Student: The target is a bacterial glutaredoxin domain-containing protein, and the binder is a nanobody, numbered sequentially along its chain.

Target: MNIKIFTAPHCVYCRMTKRFLDMHKVRYEEINVMESKKGYEEMVKKSHQSGVPVVEVGEHIFVGFHTTELAKALGINRSLVEKIKAKIKRKHKD

Starting design: QVQLVESGGGLVQAEGSLRLSCLVSGDVPLLPILGWYRQAPGKQREFVARINYWGDTKYADSVRGRFTISKDNSKKTLYLQMGSLQPEDTAVYYCRLESIRSYWGQGTQVTVSS

Folding the sequences together gives this model.
Amino acid sequence: MNIKIFTAPHCVYCRMTKRFLDMHKVRYEEINVMESKKGYEEMVKKSHQSGVPVVEVGEHIFVGFHTTELAKALGINRSLVEKIKAKIKRKHKD
Amino acid sequence: QVQLVESGGGLVQAEGSLRLSCLVSGDVPLLPILGWYRQAPGKQREFVARINYWGDTKYADSVRGRFTISKDNSKKTLYLQMGSLQPEDTAVYYCRLESIRSYWGQGTQVTVSS
């Protein structure tokens, strides 16, 4: 699965999005749109806007920081993750 | 937040020239697209020109060759140089900044007399 993230320096939501991907051991290509004009043009063409972050997952485009929708697109089983979290919460409920 | 303040509007004779300015202040997004729109009485607001982070420009067909958009990052100012003005260019001109969301200025009136 080809995954790209379009970023810029000093972008808080870009860092948060990369952190989310890293936590789930997702491999991705990072494109800095302030250093690559071609990267900037690709991002704008695919997302129809100029803000970062933008994440491309296959044919889907995600604009901004949206971990729930991103997890769904990446095949990170939201239901399984929620079930595991529910089991853990149930066992460790204070 | 972002504030946009247009200036430079006024009354000008046909075939004349005018330069609009838009001062951009506040928490400006990293990669803004800056632009000019206009609205004549009884008409919808229409696109005039825009300039992106990399300096690429786009113009409405009705103003191509007559208007020039530019910016001065050190002065945080967007410009619209308007030449060969015609009565049909009469409108309120608005500055726009867009990224994930859009911000608009209050507008400045341009009136072109024949």

How does it sit?

Tutor: All structures and binding outcomes here are computed, with none measured. In the binder's CDR1, Leu31 nestles against the target's Val33, Met34, Tyr40 and Val52 and makes a backbone hydrogen bond with Ser50. CDR2 gathers around the target's Tyr40, and its Asp56 forms a salt bridge with Lys37, though the like-charged Glu41 is nearby.

Student: What happens with tyrosine in place of the binder's Ile33, which rests on the target's Ser50?

Tutor: The calculation strongly disfavors it and gives no reliable pose. The ring may be too bulky for that space.

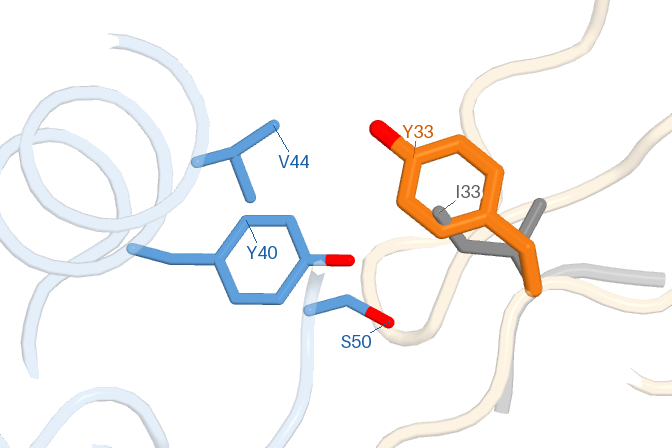
Tyrosine (orange) in place of Ile33 (gray), with the target's Tyr40, Val44 and Ser50 in blue. The close-ups each come from a single predicted structure, whose polar contacts are dashed; the description keeps to bonds found in a majority of the models.

Student: The binder's Asn52 lies against the target's Tyr40. What about methionine there?

Tutor: It is less likely to bind, by the model, and its placement is uncertain. Perhaps this spot needs a short polar side chain.

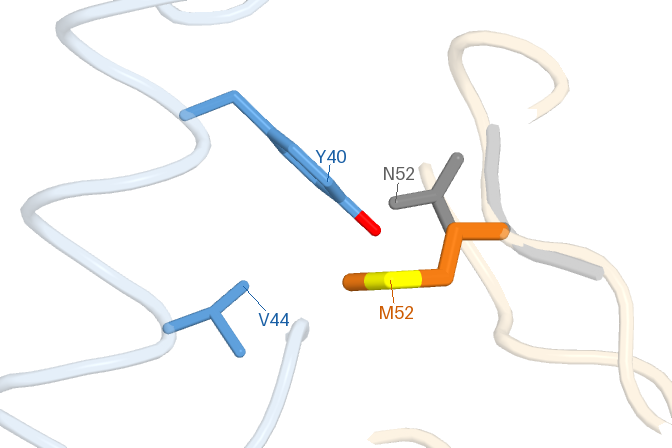
Methionine in place of Asn52, with the target's Tyr40 and Val44.

Student: The binder's Trp54 hydrogen-bonds to the backbone of the target's Val33 and covers Met34 through Lys37, plus Tyr40. How does isoleucine fare?

Tutor: It is heavily disfavored, with no dependable pose. Isoleucine has neither a flat ring nor a side-chain hydrogen-bond donor, and either loss could matter.

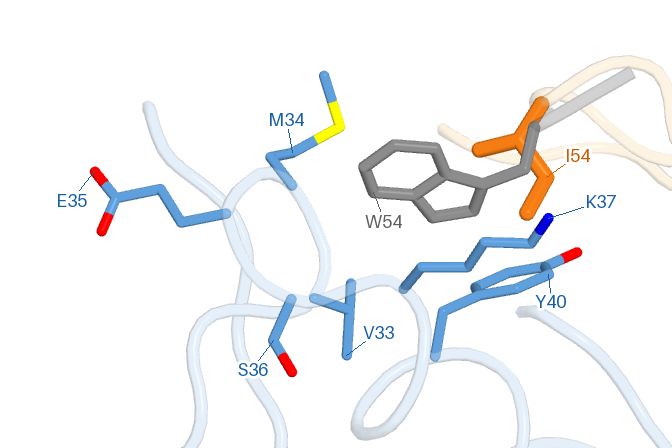
Isoleucine in place of Trp54, with the target's Val33 through Lys37 and Tyr40.

Student: And histidine in place of the binder's Leu30, which touches the target's Cys11 and Met34?

Tutor: The model makes binding less likely and cannot settle on an arrangement. A polar ring probably suits those sulfur-bearing neighbors less than leucine does.

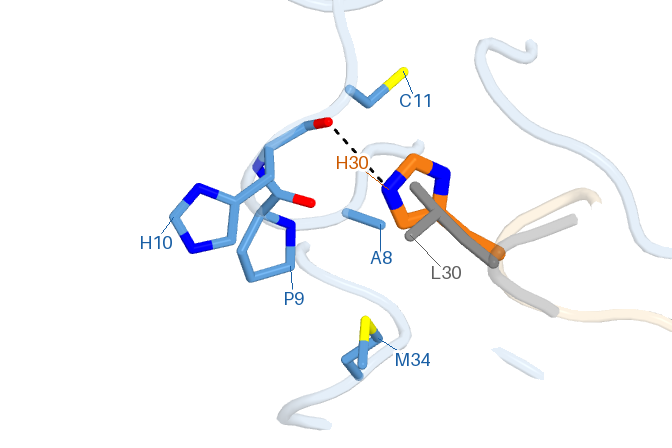
Histidine in place of Leu30, with the target's His10, Cys11 and Met34.

Student: The binder's Tyr53 leans on the target's Met34 and Tyr40. Suppose it becomes proline?

Tutor: Predicted binding becomes far less likely, and no trustworthy pose emerges. Proline removes the aromatic surface and may also strain the loop.

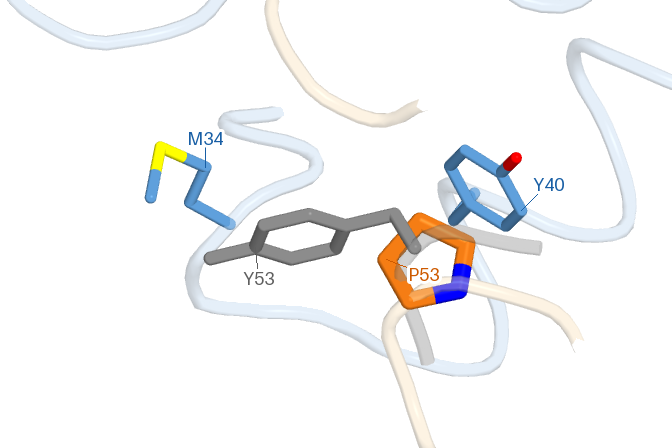
Proline in place of Tyr53, with the target's Met34 and Tyr40.

Student: What about threonine in place of that same Tyr53?

Tutor: This too is strongly disfavored, without a clear pose. Threonine keeps a hydroxyl and lacks proline's rigidity, so the missing ring looks like the shared problem.

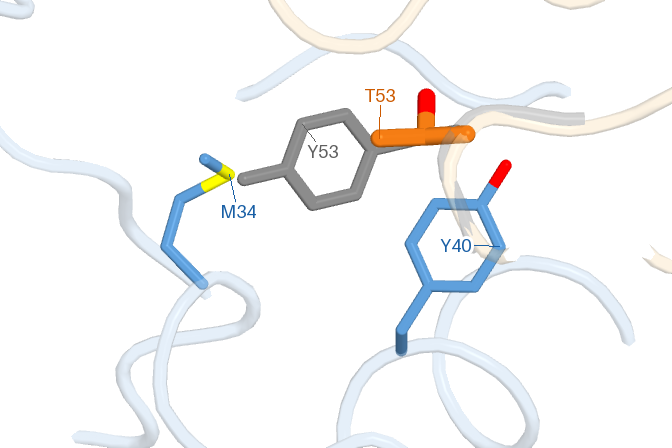
Threonine in place of Tyr53, with the target's Met34 and Tyr40.

Student: How about isoleucine in place of the binder's Asn52, beside the target's Tyr40?

Tutor: The calculation disfavors it and leaves the docking unresolved. Two hydrophobic shapes now trail asparagine, suggesting that its small size or polar amide matters.

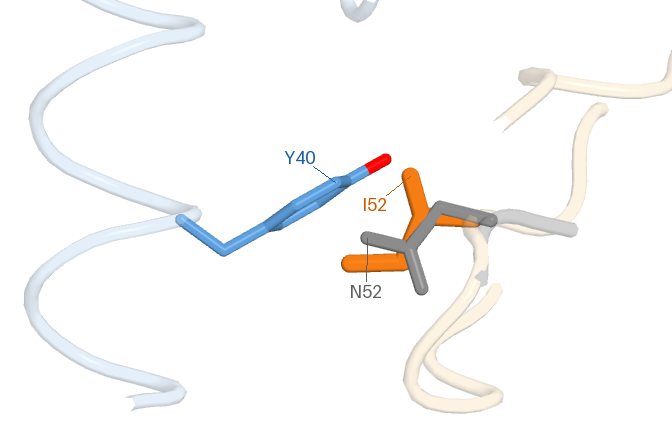
Isoleucine in place of Asn52, with the target's Tyr40.

Student: What does valine do in place of the binder's Leu30, against the target's Cys11 and Met34?

Tutor: Predicted binding is about unchanged, so the working design keeps leucine. Valine touches Met34 but not Cys11, and the binder's Tyr53 loses contact with Tyr40. A smaller aliphatic group seems tolerable here.

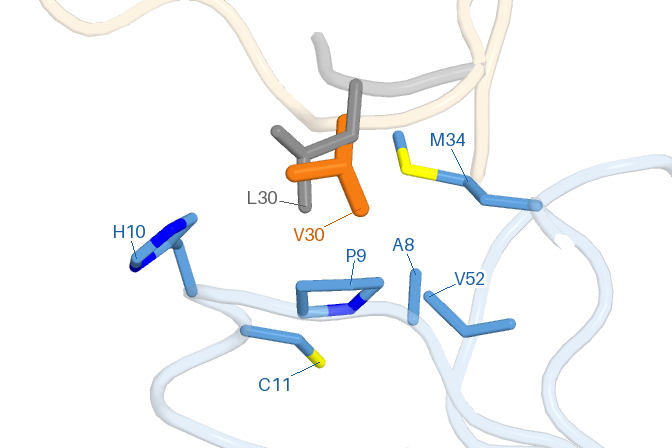
Valine in place of Leu30, with the target's Cys11, Met34 and Val52.

Student: What about tyrosine in place of the binder's Trp54, which spans the target's Val33 through Lys37 and Tyr40?

Tutor: It is more likely to bind, by the model, and becomes the working design. Tyr54 lies against the target's Lys37 and Tyr40 and hydrogen-bonds to the backbones of Val33 and Lys37. It covers fewer residues, but its hydroxyl can both donate and accept hydrogen bonds, which may suit this exposed backbone.

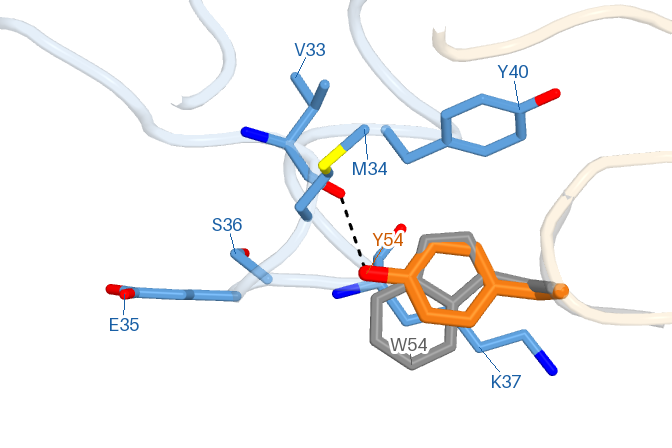
Tyrosine in place of Trp54, with the target's Val33 through Lys37 and Tyr40.

Student: In CDR3, Glu98 makes a backbone hydrogen bond with the target's Ser50. What if it becomes serine?

Tutor: The calculation favors it, and Ser98 joins Tyr54 in the working design. Serine only grazes Ser50, so its contacts don't explain the gain.

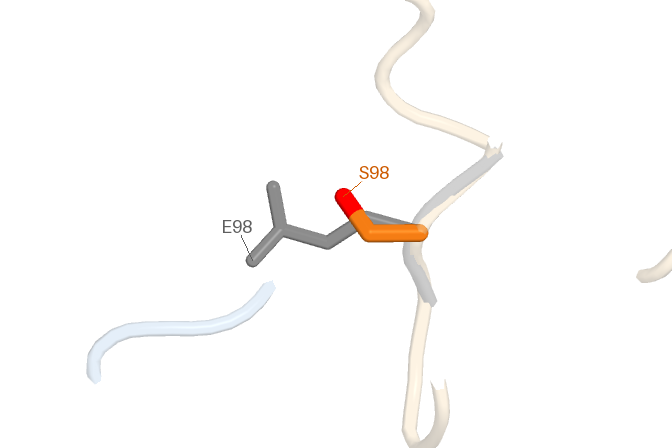
Serine in place of Glu98, with no target residue near enough to be drawn.

Student: On this working design, how does proline fare in place of Tyr53, which still touches the target's Met34 and Tyr40?

Tutor: It is disfavored again, though less severely. Pro53 reaches only Tyr40, while the binder's Leu30 and Tyr54 lose their contact and backbone hydrogen bond, respectively, with the target's Met34. The ring at 53 may help seat its neighbors.

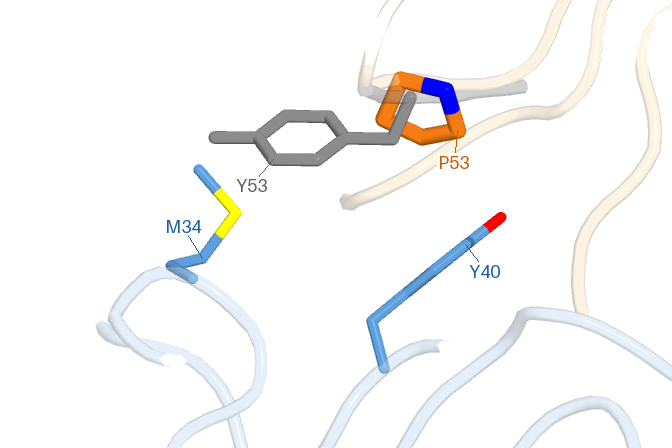
Proline in place of Tyr53, with the target's Met34 and Tyr40.

Student: The binder's Tyr54 now hydrogen-bonds to the backbones of the target's Val33, Met34 and Lys37, and rests on Lys37 and Tyr40. What about leucine?

Tutor: By the model, binding is much less likely, with no convincing pose. Together with isoleucine, this suggests that hydrophobicity alone cannot replace a hydrogen-bonding ring.

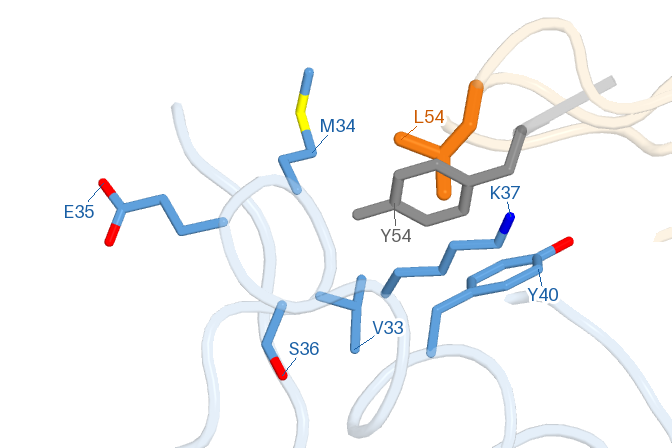
Leucine in place of Tyr54, with the target's Val33 through Lys37 and Tyr40.

Student: And tyrosine in place of the binder's Leu30, next to the target's Cys11 and Met34?

Tutor: That mutation is sharply disfavored. Tyr30 gives up both contacts and just skims the target's Pro9 and His10. Considering histidine and valine too, the site seems to prefer modest aliphatic groups to rings.

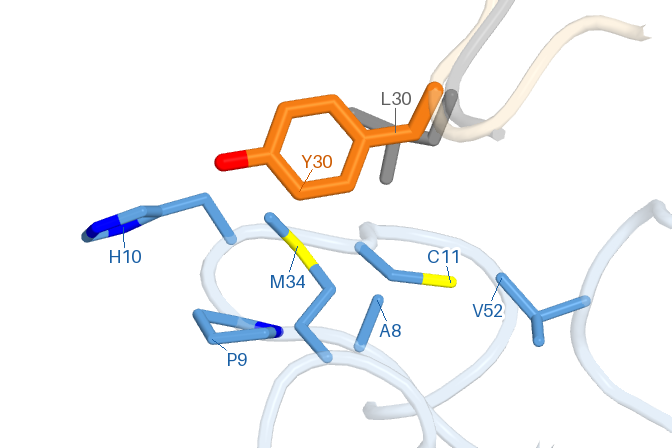
Tyrosine in place of Leu30, with the target's Pro9, His10, Cys11 and Met34.

Student: The binder's Ser99 lightly brushes the target's Gln49, Ser50 and Gly51. What does tyrosine do there?

Tutor: The model rates it less likely to bind. Tyr99 settles on Gly51, and the binder's Tyr53 and Ile100 gain backbone hydrogen bonds with Tyr40 and Gln49, respectively. However, Leu30 leaves the target's Cys11. The ring may shift the whole binder, at a cost those bonds don't repay.

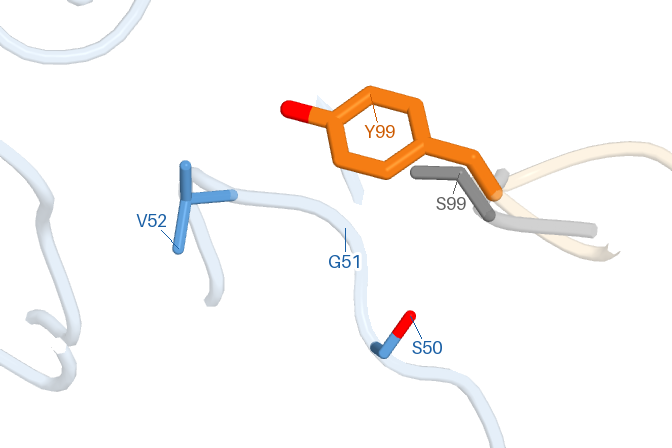
Tyrosine in place of Ser99, with the target's Ser50, Gly51 and Val52.

Student: What about methionine in place of the binder's Ile100, which contacts the target's Gly51 and Val63?

Tutor: It is favored by the calculation and enters the working design. Met100 keeps both contacts, adds Val52 and Gly64, and makes a backbone hydrogen bond with Gln49. Its longer, flexible chain probably follows this nonpolar surface better than branched isoleucine.

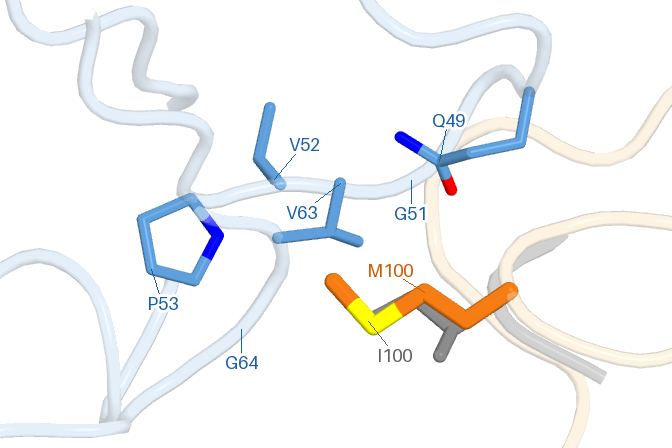
Methionine in place of Ile100, with the target's Gln49, Gly51, Val52, Val63 and Gly64.

Student: And glutamine in place of the binder's Ile33, against the target's Ser50?

Tutor: The model finds it far less likely to bind. Gln33 scarcely meets Ser50, and the binder's Met100 loses its hydrogen bond with Gln49. Since tyrosine also fares badly, a compact hydrophobic side chain may be what fits.

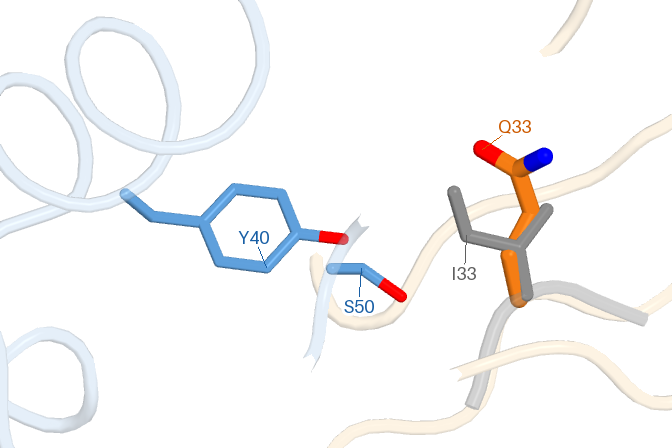
Glutamine in place of Ile33, with the target's Tyr40 and Ser50.

Student: Which design comes out best overall?

Tutor: The one carrying Tyr54, Ser98 and Met100. By the model, it is far more likely to bind than the start, though its predicted interface is only moderately certain.

Final design: QVQLVESGGGLVQAEGSLRLSCLVSGDVPLLPILGWYRQAPGKQREFVARINYYGDTKYADSVRGRFTISKDNSKKTLYLQMGSLQPEDTAVYYCRLSSMRSYWGQGTQVTVSS

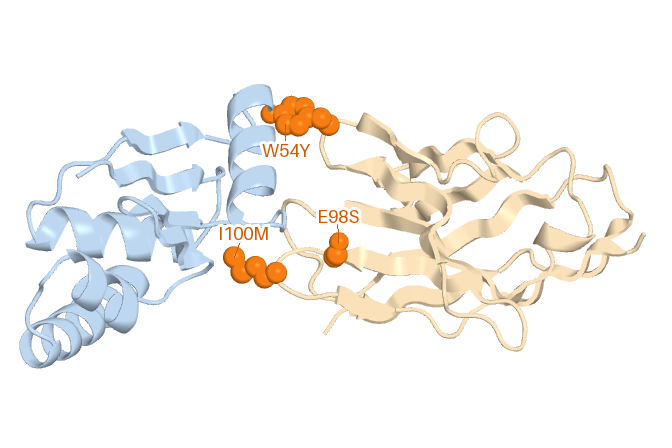
The final complex, with the target pale blue, the binder pale orange and the changed side chains as orange spheres.

Student: So what does this target want from a binder?

Tutor: The predictions favor aromatic rings at binder positions 53 and 54, around the target's Met34 and Tyr40, with tyrosine at 54 hydrogen-bonding to the backbone. They favor asparagine at 52, isoleucine at 33, leucine or valine at 30, serine at 98 and 99, and flexible methionine at 100, reaching toward the target's Val63. The binder's Leu31 and Asp56 also carry contacts, but their importance is untested. By the same predictions, avoid rings at 30, 33 and 99, glutamine at 33, hydrophobic replacements at 52, and losing either ring at 53 or 54.